Fitting a nanobody to an ABC transporter ATP-binding protein

A phenylalanine sits in a loop of our target, a bacterial ABC transporter ATP-binding protein, and all three binding loops (CDRs) of the starting nanobody meet at its side chain. The structures and binding effects described here all come from computation, and none has been measured.

Target sequence: MLAVRDLTTAYGLGAVIHGVSIDVEAGEVVCLLGRNGAGKSTTLRSIMGLTPPRSGRVEFMGRDITGRRPFEVARLGIGYIPDDRRIFADLTVEENLKIVRHVTRRDGRWTIERVYRLFPVLTELRLKHGSALSGGEQKMLAIGRALMGNPRLLILDEPSEGLSPLMVKTLIEAILQIQGEGITLLVADQNVKFARRVGGRGYIMEEGHIRHSGRLEELWAHEEVIRRYLAV

Starting nanobody: QLQLVESGGGLVQPGGSLRLSCEASGSNADLVREAWYRQAPGKQRELVALIIGGIFKRYADSVKGRFTISRDNAKNTVYLQMNSLRPEDTAIYYCAANEDVYDANFAHWGKGTPVTVSS

This is the structural model for those sequences.
Amino acid sequence: MLAVRDLTTAYGLGAVIHGVSIDVEAGEVVCLLGRNGAGKSTTLRSIMGLTPPRSGRVEFMGRDITGRRPFEVARLGIGYIPDDRRIFADLTVEENLKIVRHVTRRDGRWTIERVYRLFPVLTELRLKHGSALSGGEQKMLAIGRALMGNPRLLILDEPSEGLSPLMVKTLIEAILQIQGEGITLLVADQNVKFARRVGGRGYIMEEGHIRHSGRLEELWAHEEVIRRYLAV
Amino acid sequence: QLQLVESGGGLVQPGGSLRLSCEASGSNADLVREAWYRQAPGKQRELVALIIGGIFKRYADSVKGRFTISRDNAKNTVYLQMNSLRPEDTAIYYCAANEDVYDANFAHWGKGTPVTVSS
């Protein structure tokens, strides 16, 4: 599904990520773990063409997408939820949900009614402007909006951050249901408990490098690895 | 490389009309967010009208009922029809756009077209 090979991305003269390689197979939930500042967001933004890489290669479904513009990447079937949500504050919840299908031109089985079943709270908020939503509600809206583009791959940057325990549970259930619908997921987070609930395989990132990879249940058995790379 | 060029500004009497045009060139990308902003002398730039996905329209309260934003997809051009113009509408009008579906900011700006409303 997604293959990232030796990705190096810099801001100005300083590289932020260094030779990052990640594979995501169809139907997987893969976690990209690390503390804030480890290079998670830069990696995701480089895949999305928001921060074009200095070197390396990104393939999506056998197609080279390295350095393609973000709208091209979205039309190929990659949905993206950045850590700051980036919903349209001036549109209602319902309008936010409808716009992605129009601009990506991707049809499929994700309807607005299906998004409301995934996140029932959005139904009650459907006529409110995005600016009137809580941060947790905005995250749900951003996920629902990305689903309206009928993505093959969904990329989430720090989706658990700042959520109440109840909203984290809702997010976990949503991710598992989305995977059950055949959507592939790449989830970047630092929250180990959250990652244990959603992912089967993952990567640990530190200082712009991949330090470990493998099945998450094997990584959880090594508390010293968790303490060294993921502890706050 | 996407370029935005405004036209249609000028001098008009109060109660008159103008139609501003913003033509996008240098890219085949569909624009997700398109907007008109204005900046009067000594004031901060303010949003006038917004069109998202070519279909969802929003207006500043000061221009509701007088201004209409629209898009011609074939010409890759967004318009601002300004009716019942008032002296307080005097400003430089800027076109802004973004092609990124996941970015609510504006990545591209025109140079502006001046509009003067005076008797």
């Amino acid at each position: 599904m997604l293959a990232v090979r030796d990705l190096t991305t810099a801001y100005g003269l300083g590289a932020v990520i260094h030779g990052v390689s990640i594979d995501v197979e169809a139907g997987e939930v893969v976690c990209l773990l690390g503390r804030n500042g480890a290079g998670k967001s830069t990696t995701l933004r480089s895949i999305m063409g928001l921060t074009p890489p200095r070197s390396g290669r990104v393939e999506f479904m056998g197609r080279d997408i390295t350095g393609r513009r973000p709208f091209e990447v979205a039309r190929l079937g990659i949905g993206y939820i950045p850590d700051d949500r980036r919903i349209f504050a001036d549109l209602t919840v319902e309008e936010n949900l409808k716009i992605v299908r129009h601009v990506t031109r991707r049809d499929g089985r994700w309807t607005i009614e299906r998004v409301y079943r995934l996140f029932p709270v959005l139904t009650e908020l459907r006529l409110k402007h995005g600016s009137a939503l809580s941060g947790g509600e905005q995250k749900m809206l951003a996920i629902g909006r990305a689903l309206m583009g009928n993505p093959r791959l969904l990329i989430l940057d720090e989706p658990s951050e700042g959520l109440s325990p109840l909203m984290v549970k809702t997010l976990i259930e949503a991710i598992l249901q989305i995977q059950g619908e055949g959507i592939t997921l790449l989830v970047a987070d630092q929250n180990v408990k959250f990652a244990r609930r959603v992912g089967g395989r993952g990567y640990i990132m530190e200082e712009g490098h991949i330090r470990h990879s493998g099945r998450l249940e094997e990584l959880w058995a090594h508390e010293e690895v968790i303490r060294r790379y993921l502890a706050v | 490389q996407l370029q935005l060029v405004e036209s249609g500004g000028g001098l008009v009497q109060p109660g008159g009309s103008l139609r501003l045009s913003c033509e996008a060139s240098g890219s085949n990308a569909d624009l997700v967010r398109e907007a008109w902003y204005r900046q009067a002398p000594g004031k901060q730039r303010e949003l006038v009208a917004l069109i998202i996905g070519g279909i969802f329209k929003r207006y500043a309260d000061s221009v509701k009922g007088r201004f209409t934003i629209s898009r011609d997809n074939a010409k890759n051009t967004v318009y601002l029809q300004m009716n019942s113009l008032r002296p307080e509408d005097t400003a430089i009008y800027y076109c802004a756009a973004n092609e990124d579906v996941y970015d609510a900011n504006f990545a591209h700006w025109g140079k502006g077209t001046p509009v003067t409303v005076s008797s």

That phenylalanine is the target's Phe88. Numbering runs sequentially along each chain, with no antibody scheme. Each candidate is made from the current lead, the best design so far, and compared with it.

The first candidate is G53F+I55Q, in CDR2. Predicted outcome: loss of affinity. Binder Gly53 grazes target Ile99 and Val103, while binder Ile55 rests against target His102. The mutant cannot be placed reliably. A phenyl ring may not fit where glycine sat, but either mutation could be responsible, and both are dropped.

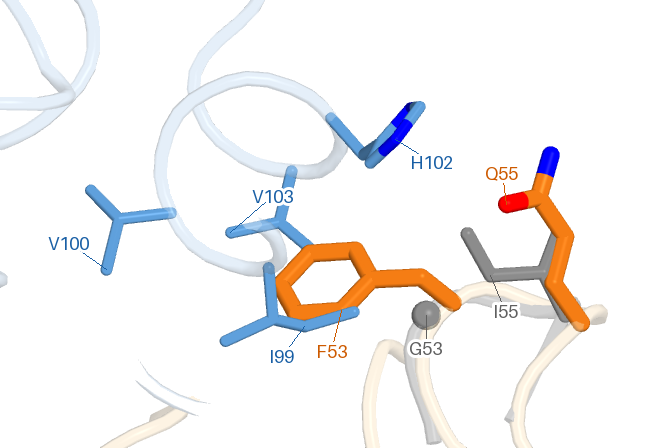
G53F+I55Q laid onto the earlier pose, with old side chains in gray, new ones in orange, and target Ile99, Val100, His102 and Val103 in blue. Dashes in these pictures mark polar contacts in a single prediction; the description keeps to bonds found in a majority of the models.

Modeling suggests that with R33Q, in CDR1, the binder gains affinity. Arginine and glutamine both lie against target Phe88, so the new contacts are elsewhere: binder Leu50 joins in on that ring, and binder Tyr102 reaches target Met48 and hydrogen bonds to the backbone of target Ile78. A shorter, neutral side chain may let the surfaces settle together more closely. This candidate becomes the current lead.

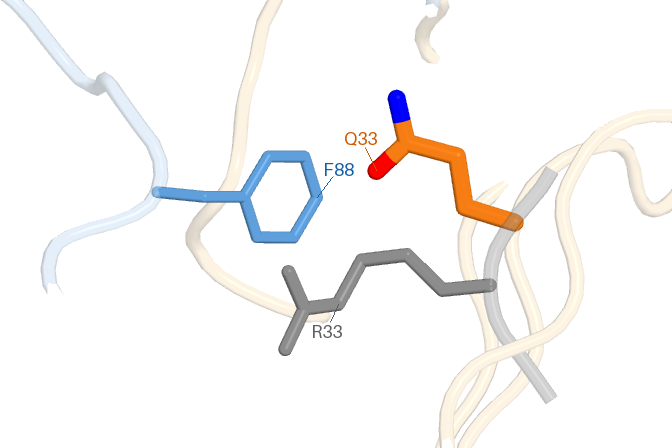
R33Q beside target Phe88.

After D103P, in CDR3, the modeled interface is plausibly much less stable. Binder Asp103 forms a salt bridge with target Arg86, and the proline version has no dependable pose. Proline removes the charge, but it also restricts the backbone and lacks an amide hydrogen, which may distort the loop.

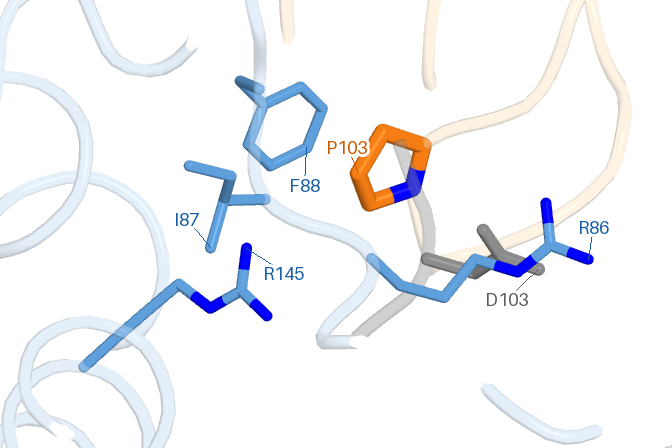
D103P with target Arg86, Ile87, Phe88 and Arg145.

For Y102F, also in CDR3, the prediction is essentially no change in affinity. Both rings occupy a pocket lined by target Met48, Ala74, Gly79, Tyr80, Val100 and Ala146, and both residues hydrogen bond through their backbone to target Arg145. Phenylalanine gives up the bond to target Ile78, which suggests that the hydroxyl is dispensable. With no advantage to the swap, tyrosine stays.

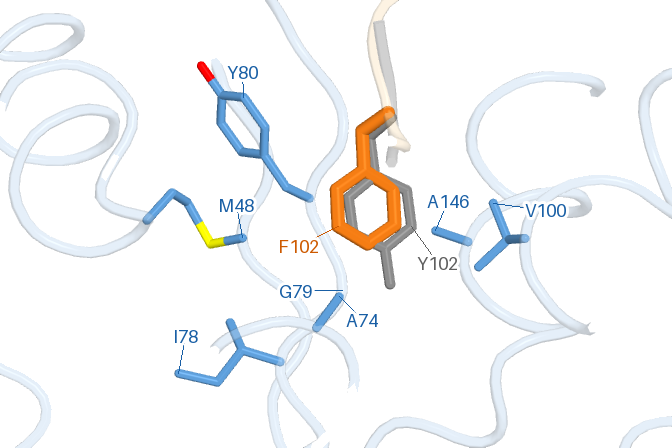
Y102F among target Met48, Ala74, Ile78, Gly79, Tyr80, Val100 and Ala146.

With Y102E, modeling suggests that the binder loses a great deal of affinity. The ring that filled the pocket gives way to a carboxylate, and no convincing binding arrangement emerges. Burying a charge among mostly nonpolar groups is probably too costly, especially with the ring's packing gone.

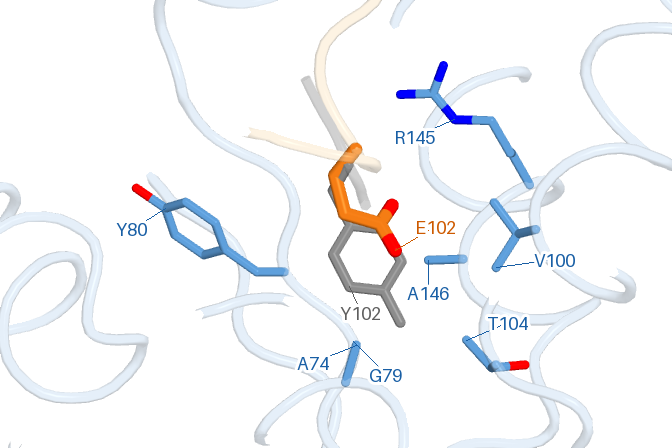
Y102E with target Ala74, Tyr80, Val100, Arg145 and Ala146.

The interface after G53F+Y102R is predicted to be far less stable. Binder Gly53 lies at the fringe of target His102, Val103 and Arg105, and binder Tyr102 fills its pocket, but the mutant's contacts are too uncertain to read. Arginine seems a poor substitute for a buried ring, although the added bulk in CDR2 may share the blame.

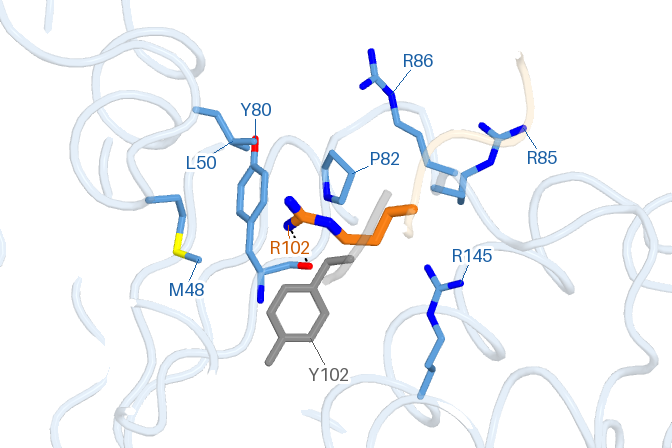
Y102R with target Met48, Tyr80, Pro82, Arg86 and Arg145.

Next comes V101Y, in CDR3. Predicted outcome: about the same affinity. Valine nestles against target Phe71, Ala74, Val100 and Val103. In a shifted pose, tyrosine keeps target Val100, reaches Thr104, Arg145 and Ala146, and hydrogen bonds to the backbone of target Tyr80. Binder Asp30 meanwhile trades its salt bridge to target Arg69 for bridges to Arg75 and Arg105. Gains and losses appear to cancel, and the current lead keeps valine.

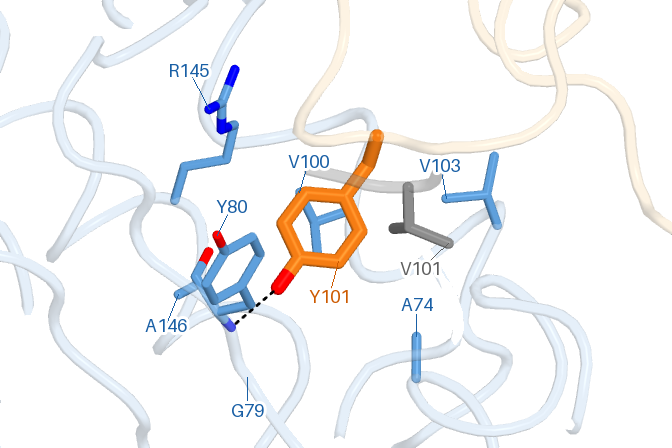
V101Y with target Ala74, Tyr80, Val100, Val103, Arg145 and Ala146.

Modeling suggests that the binder retains its affinity with F56Y+D103S. In CDR2, Phe56 touches target Ile99 and His102, whereas tyrosine keeps only the histidine. In CDR3, serine gives up the salt bridge to target Arg86, and neighboring binder Ala104 loses its backbone bond to that residue. The salt bridge therefore looks expendable, unless the new tyrosine compensates, and proline's earlier penalty more likely reflects loop shape. Neither mutation is kept.

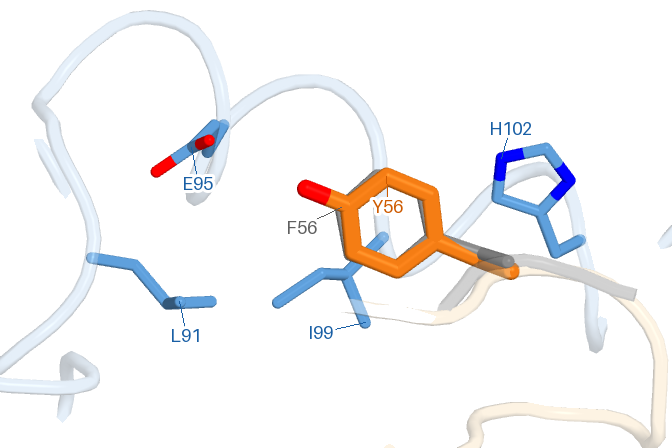
F56Y with target Leu91, Glu95, Ile99 and His102.

After D103E, the modeled interface is plausibly as stable as before. Glutamate preserves the charge but is one carbon longer, and it only brushes target Arg86 where aspartate made a salt bridge. The binder also adopts a different pose, so the local contacts do not explain the tie. Aspartate stays.

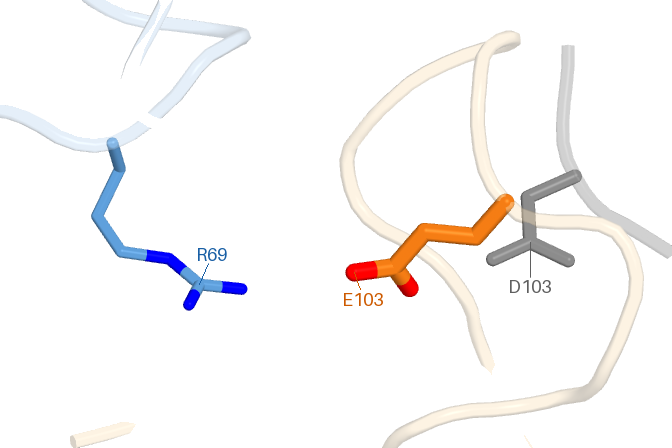
D103E with target Arg69, the old binder laid onto the new pose.

For V101T, the predicted outcome is a large loss of affinity. Threonine is nearly the same shape as valine, yet the model finds no trustworthy placement for this candidate. It would bring a hydroxyl to the greasy patch of target Phe71, Ala74, Val100 and Val103, probably without a partner. Tyrosine may have escaped that penalty because it offers a broad ring and reaches far enough to hydrogen bond.

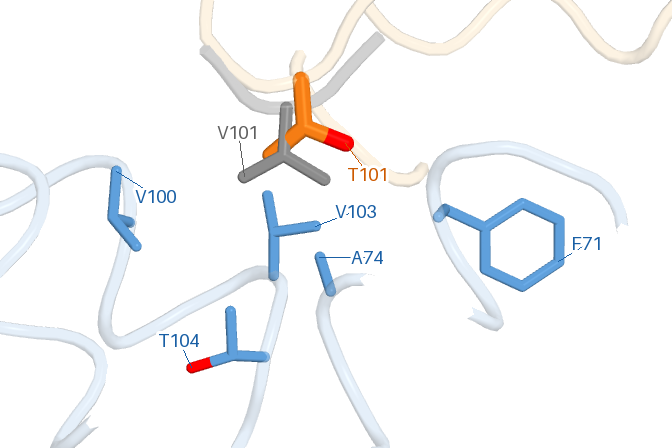
V101T with target Phe71, Ala74, Val100, Val103 and Thr104.

Modeling suggests that A104F, in CDR3, costs the binder affinity. Alanine tucks against target Ile87 and Phe88 while its backbone hydrogen bonds to that of target Arg86. Phenylalanine reaches further, to target Ile99 and Arg145, but loses the backbone bond. Binder Val101 also loses target Val100, and binder Tyr102 loses its bond to target Arg145. The larger side chain seems to pry the loop out of position.

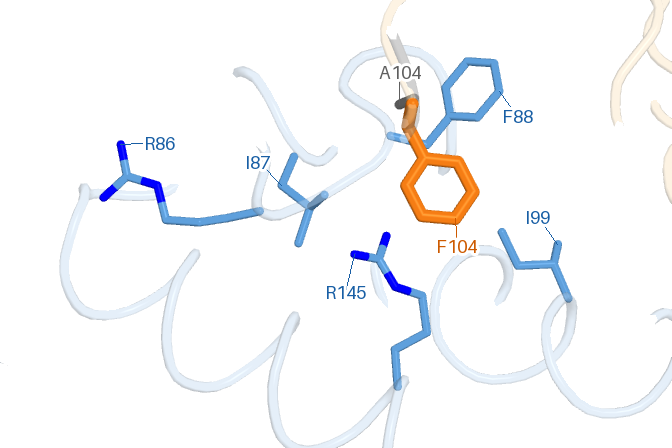
A104F with target Arg86, Ile87, Phe88, Ile99 and Arg145.

The interface after Y102N is expected to be much less stable. Asparagine is too small and polar to reproduce the ring's contacts in the pocket around target Met48 and Tyr80, and no reliable pose results. Since it is neutral, charge alone is unlikely to explain this position's sensitivity.

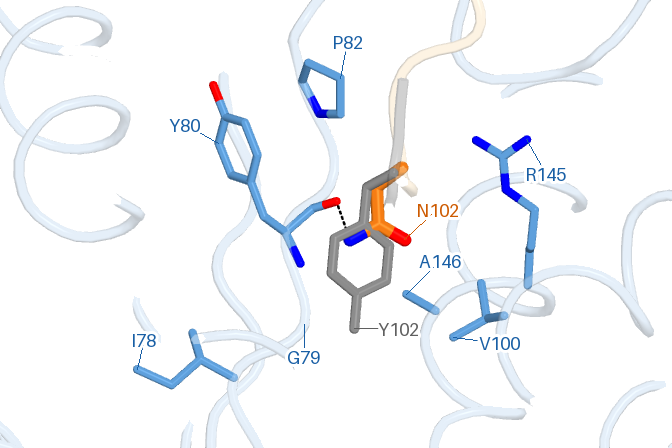
Y102N with target Ile78, Gly79, Tyr80, Val100 and Ala146.

Y102T changes the same position. Predicted outcome: a large loss of affinity. A short, branched side chain replaces the ring, and the binder's placement again becomes uncertain. Threonine has a hydroxyl and phenylalanine has none, so the comparison points to the ring as the important part of tyrosine.

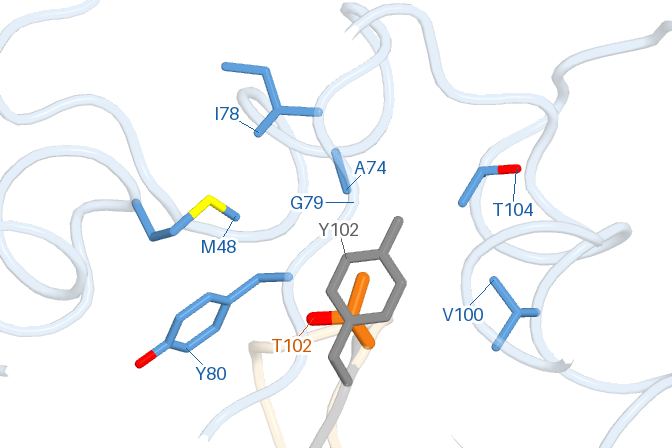
Y102T with target Met48, Ala74, Ile78, Tyr80 and Val100.

With D30Y+A104S, modeling suggests that the binder gains affinity. In CDR1, tyrosine abandons aspartate's salt bridge to target Arg69 and lies against target Phe71 and Val103. In CDR3, serine preserves the backbone bond to target Arg86 and adds a hydrogen bond to the backbone of target Ile87. Binder Ile52 also picks up target Phe88 and Leu91. Aromatic packing and a small polar side chain could each help, and this pair does not separate them. Both enter the current lead.

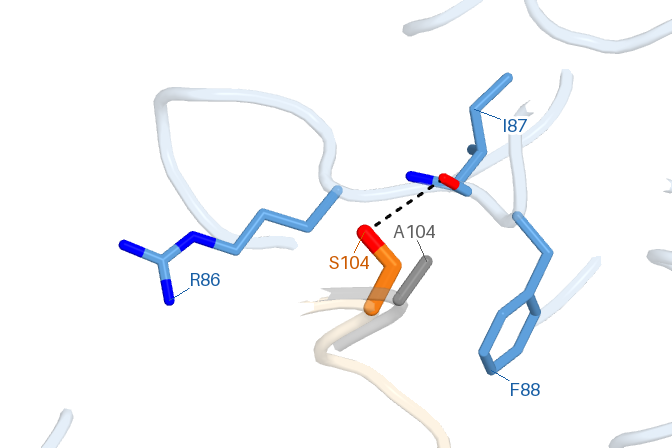
A104S with target Arg86, Ile87 and Phe88.

After R58K+S104A, the computed interface is plausibly as stable as before. In CDR2, lysine keeps arginine's salt bridge to target Glu95, loses its hydrogen bond to the backbone of target Asp90, and leans on target Leu91. Alanine gives up the bond to target Ile87 but holds the one to Arg86. This hints that binder Tyr30 drove the previous gain, though the lysine clouds the comparison. The current lead is unchanged.

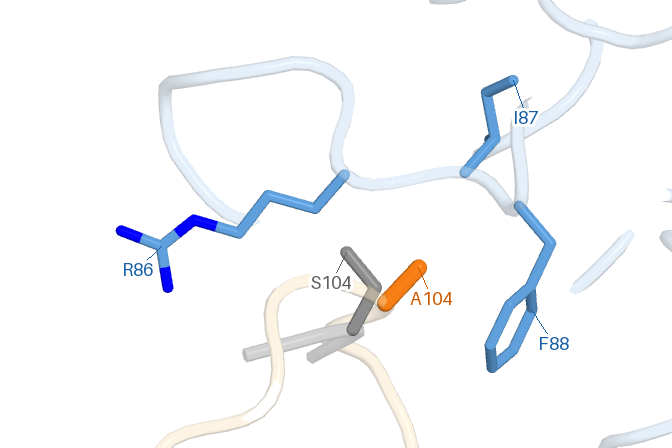
S104A with target Arg86, Ile87 and Phe88.

For I55T, in CDR2, the predicted outcome is a gain of affinity. Isoleucine simply rests on target His102, whereas threonine hydrogen bonds to it, a likely better match for the polar imidazole ring. Other contacts rearrange too: binder Val32 regains target Phe71 and binder Leu50 regains target Phe88, while binder Gly53 loses a backbone bond to the histidine. The mutation is kept.

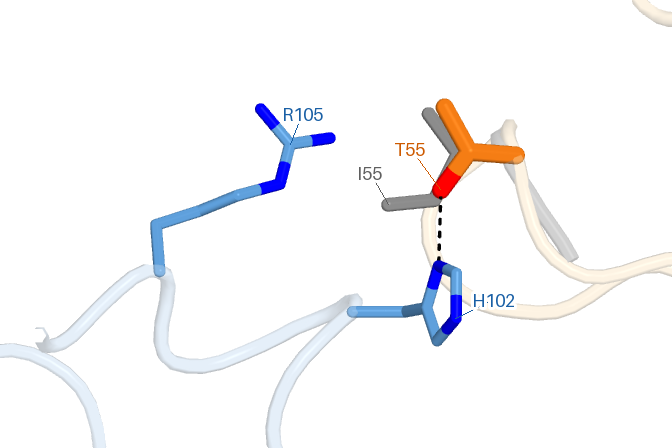
I55T with target His102 and Arg105, the old binder laid onto the new pose.

The best design overall carries R33Q+D30Y+A104S+I55T. Its interface is modeled with confidence, and it is predicted to bind far better than the starting nanobody.

Final nanobody: QLQLVESGGGLVQPGGSLRLSCEASGSNAYLVQEAWYRQAPGKQRELVALIIGGTFKRYADSVKGRFTISRDNAKNTVYLQMNSLRPEDTAIYYCAANEDVYDSNFAHWGKGTPVTVSS

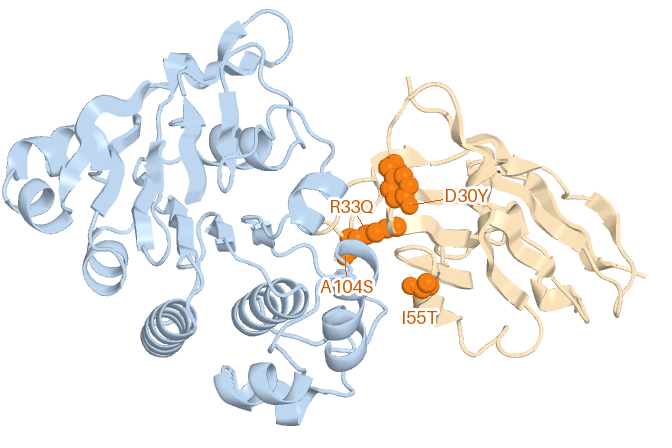
The whole final complex, with the target in pale blue, the binder in pale orange, and side chains that differ from the start as orange spheres.

The predictions favor a binder anchored by CDR3. Position 102 needs an aromatic ring, tyrosine or phenylalanine, for the pocket around target Met48, Tyr80 and Ala146. Binder position 101 needs nonpolar surface, from valine or, in a shifted pose, tyrosine. Position 104 does best with alanine or serine, small enough to let its backbone pair with target Arg86, while position 103 appears tolerant of several polar side chains.

Around that anchor, the models favor glutamine over arginine at binder position 33, against target Phe88, and threonine at binder position 55, beside target His102. Binder Tyr30 on target Phe71 probably helps, and either arginine or lysine at binder position 58 can pair with target Glu95. The binder changes to avoid are charged or small polar residues at 102, threonine at 101, proline at 103 and a bulky ring at 104. Phenylalanine at 53 is also suspect, although it is never tested alone.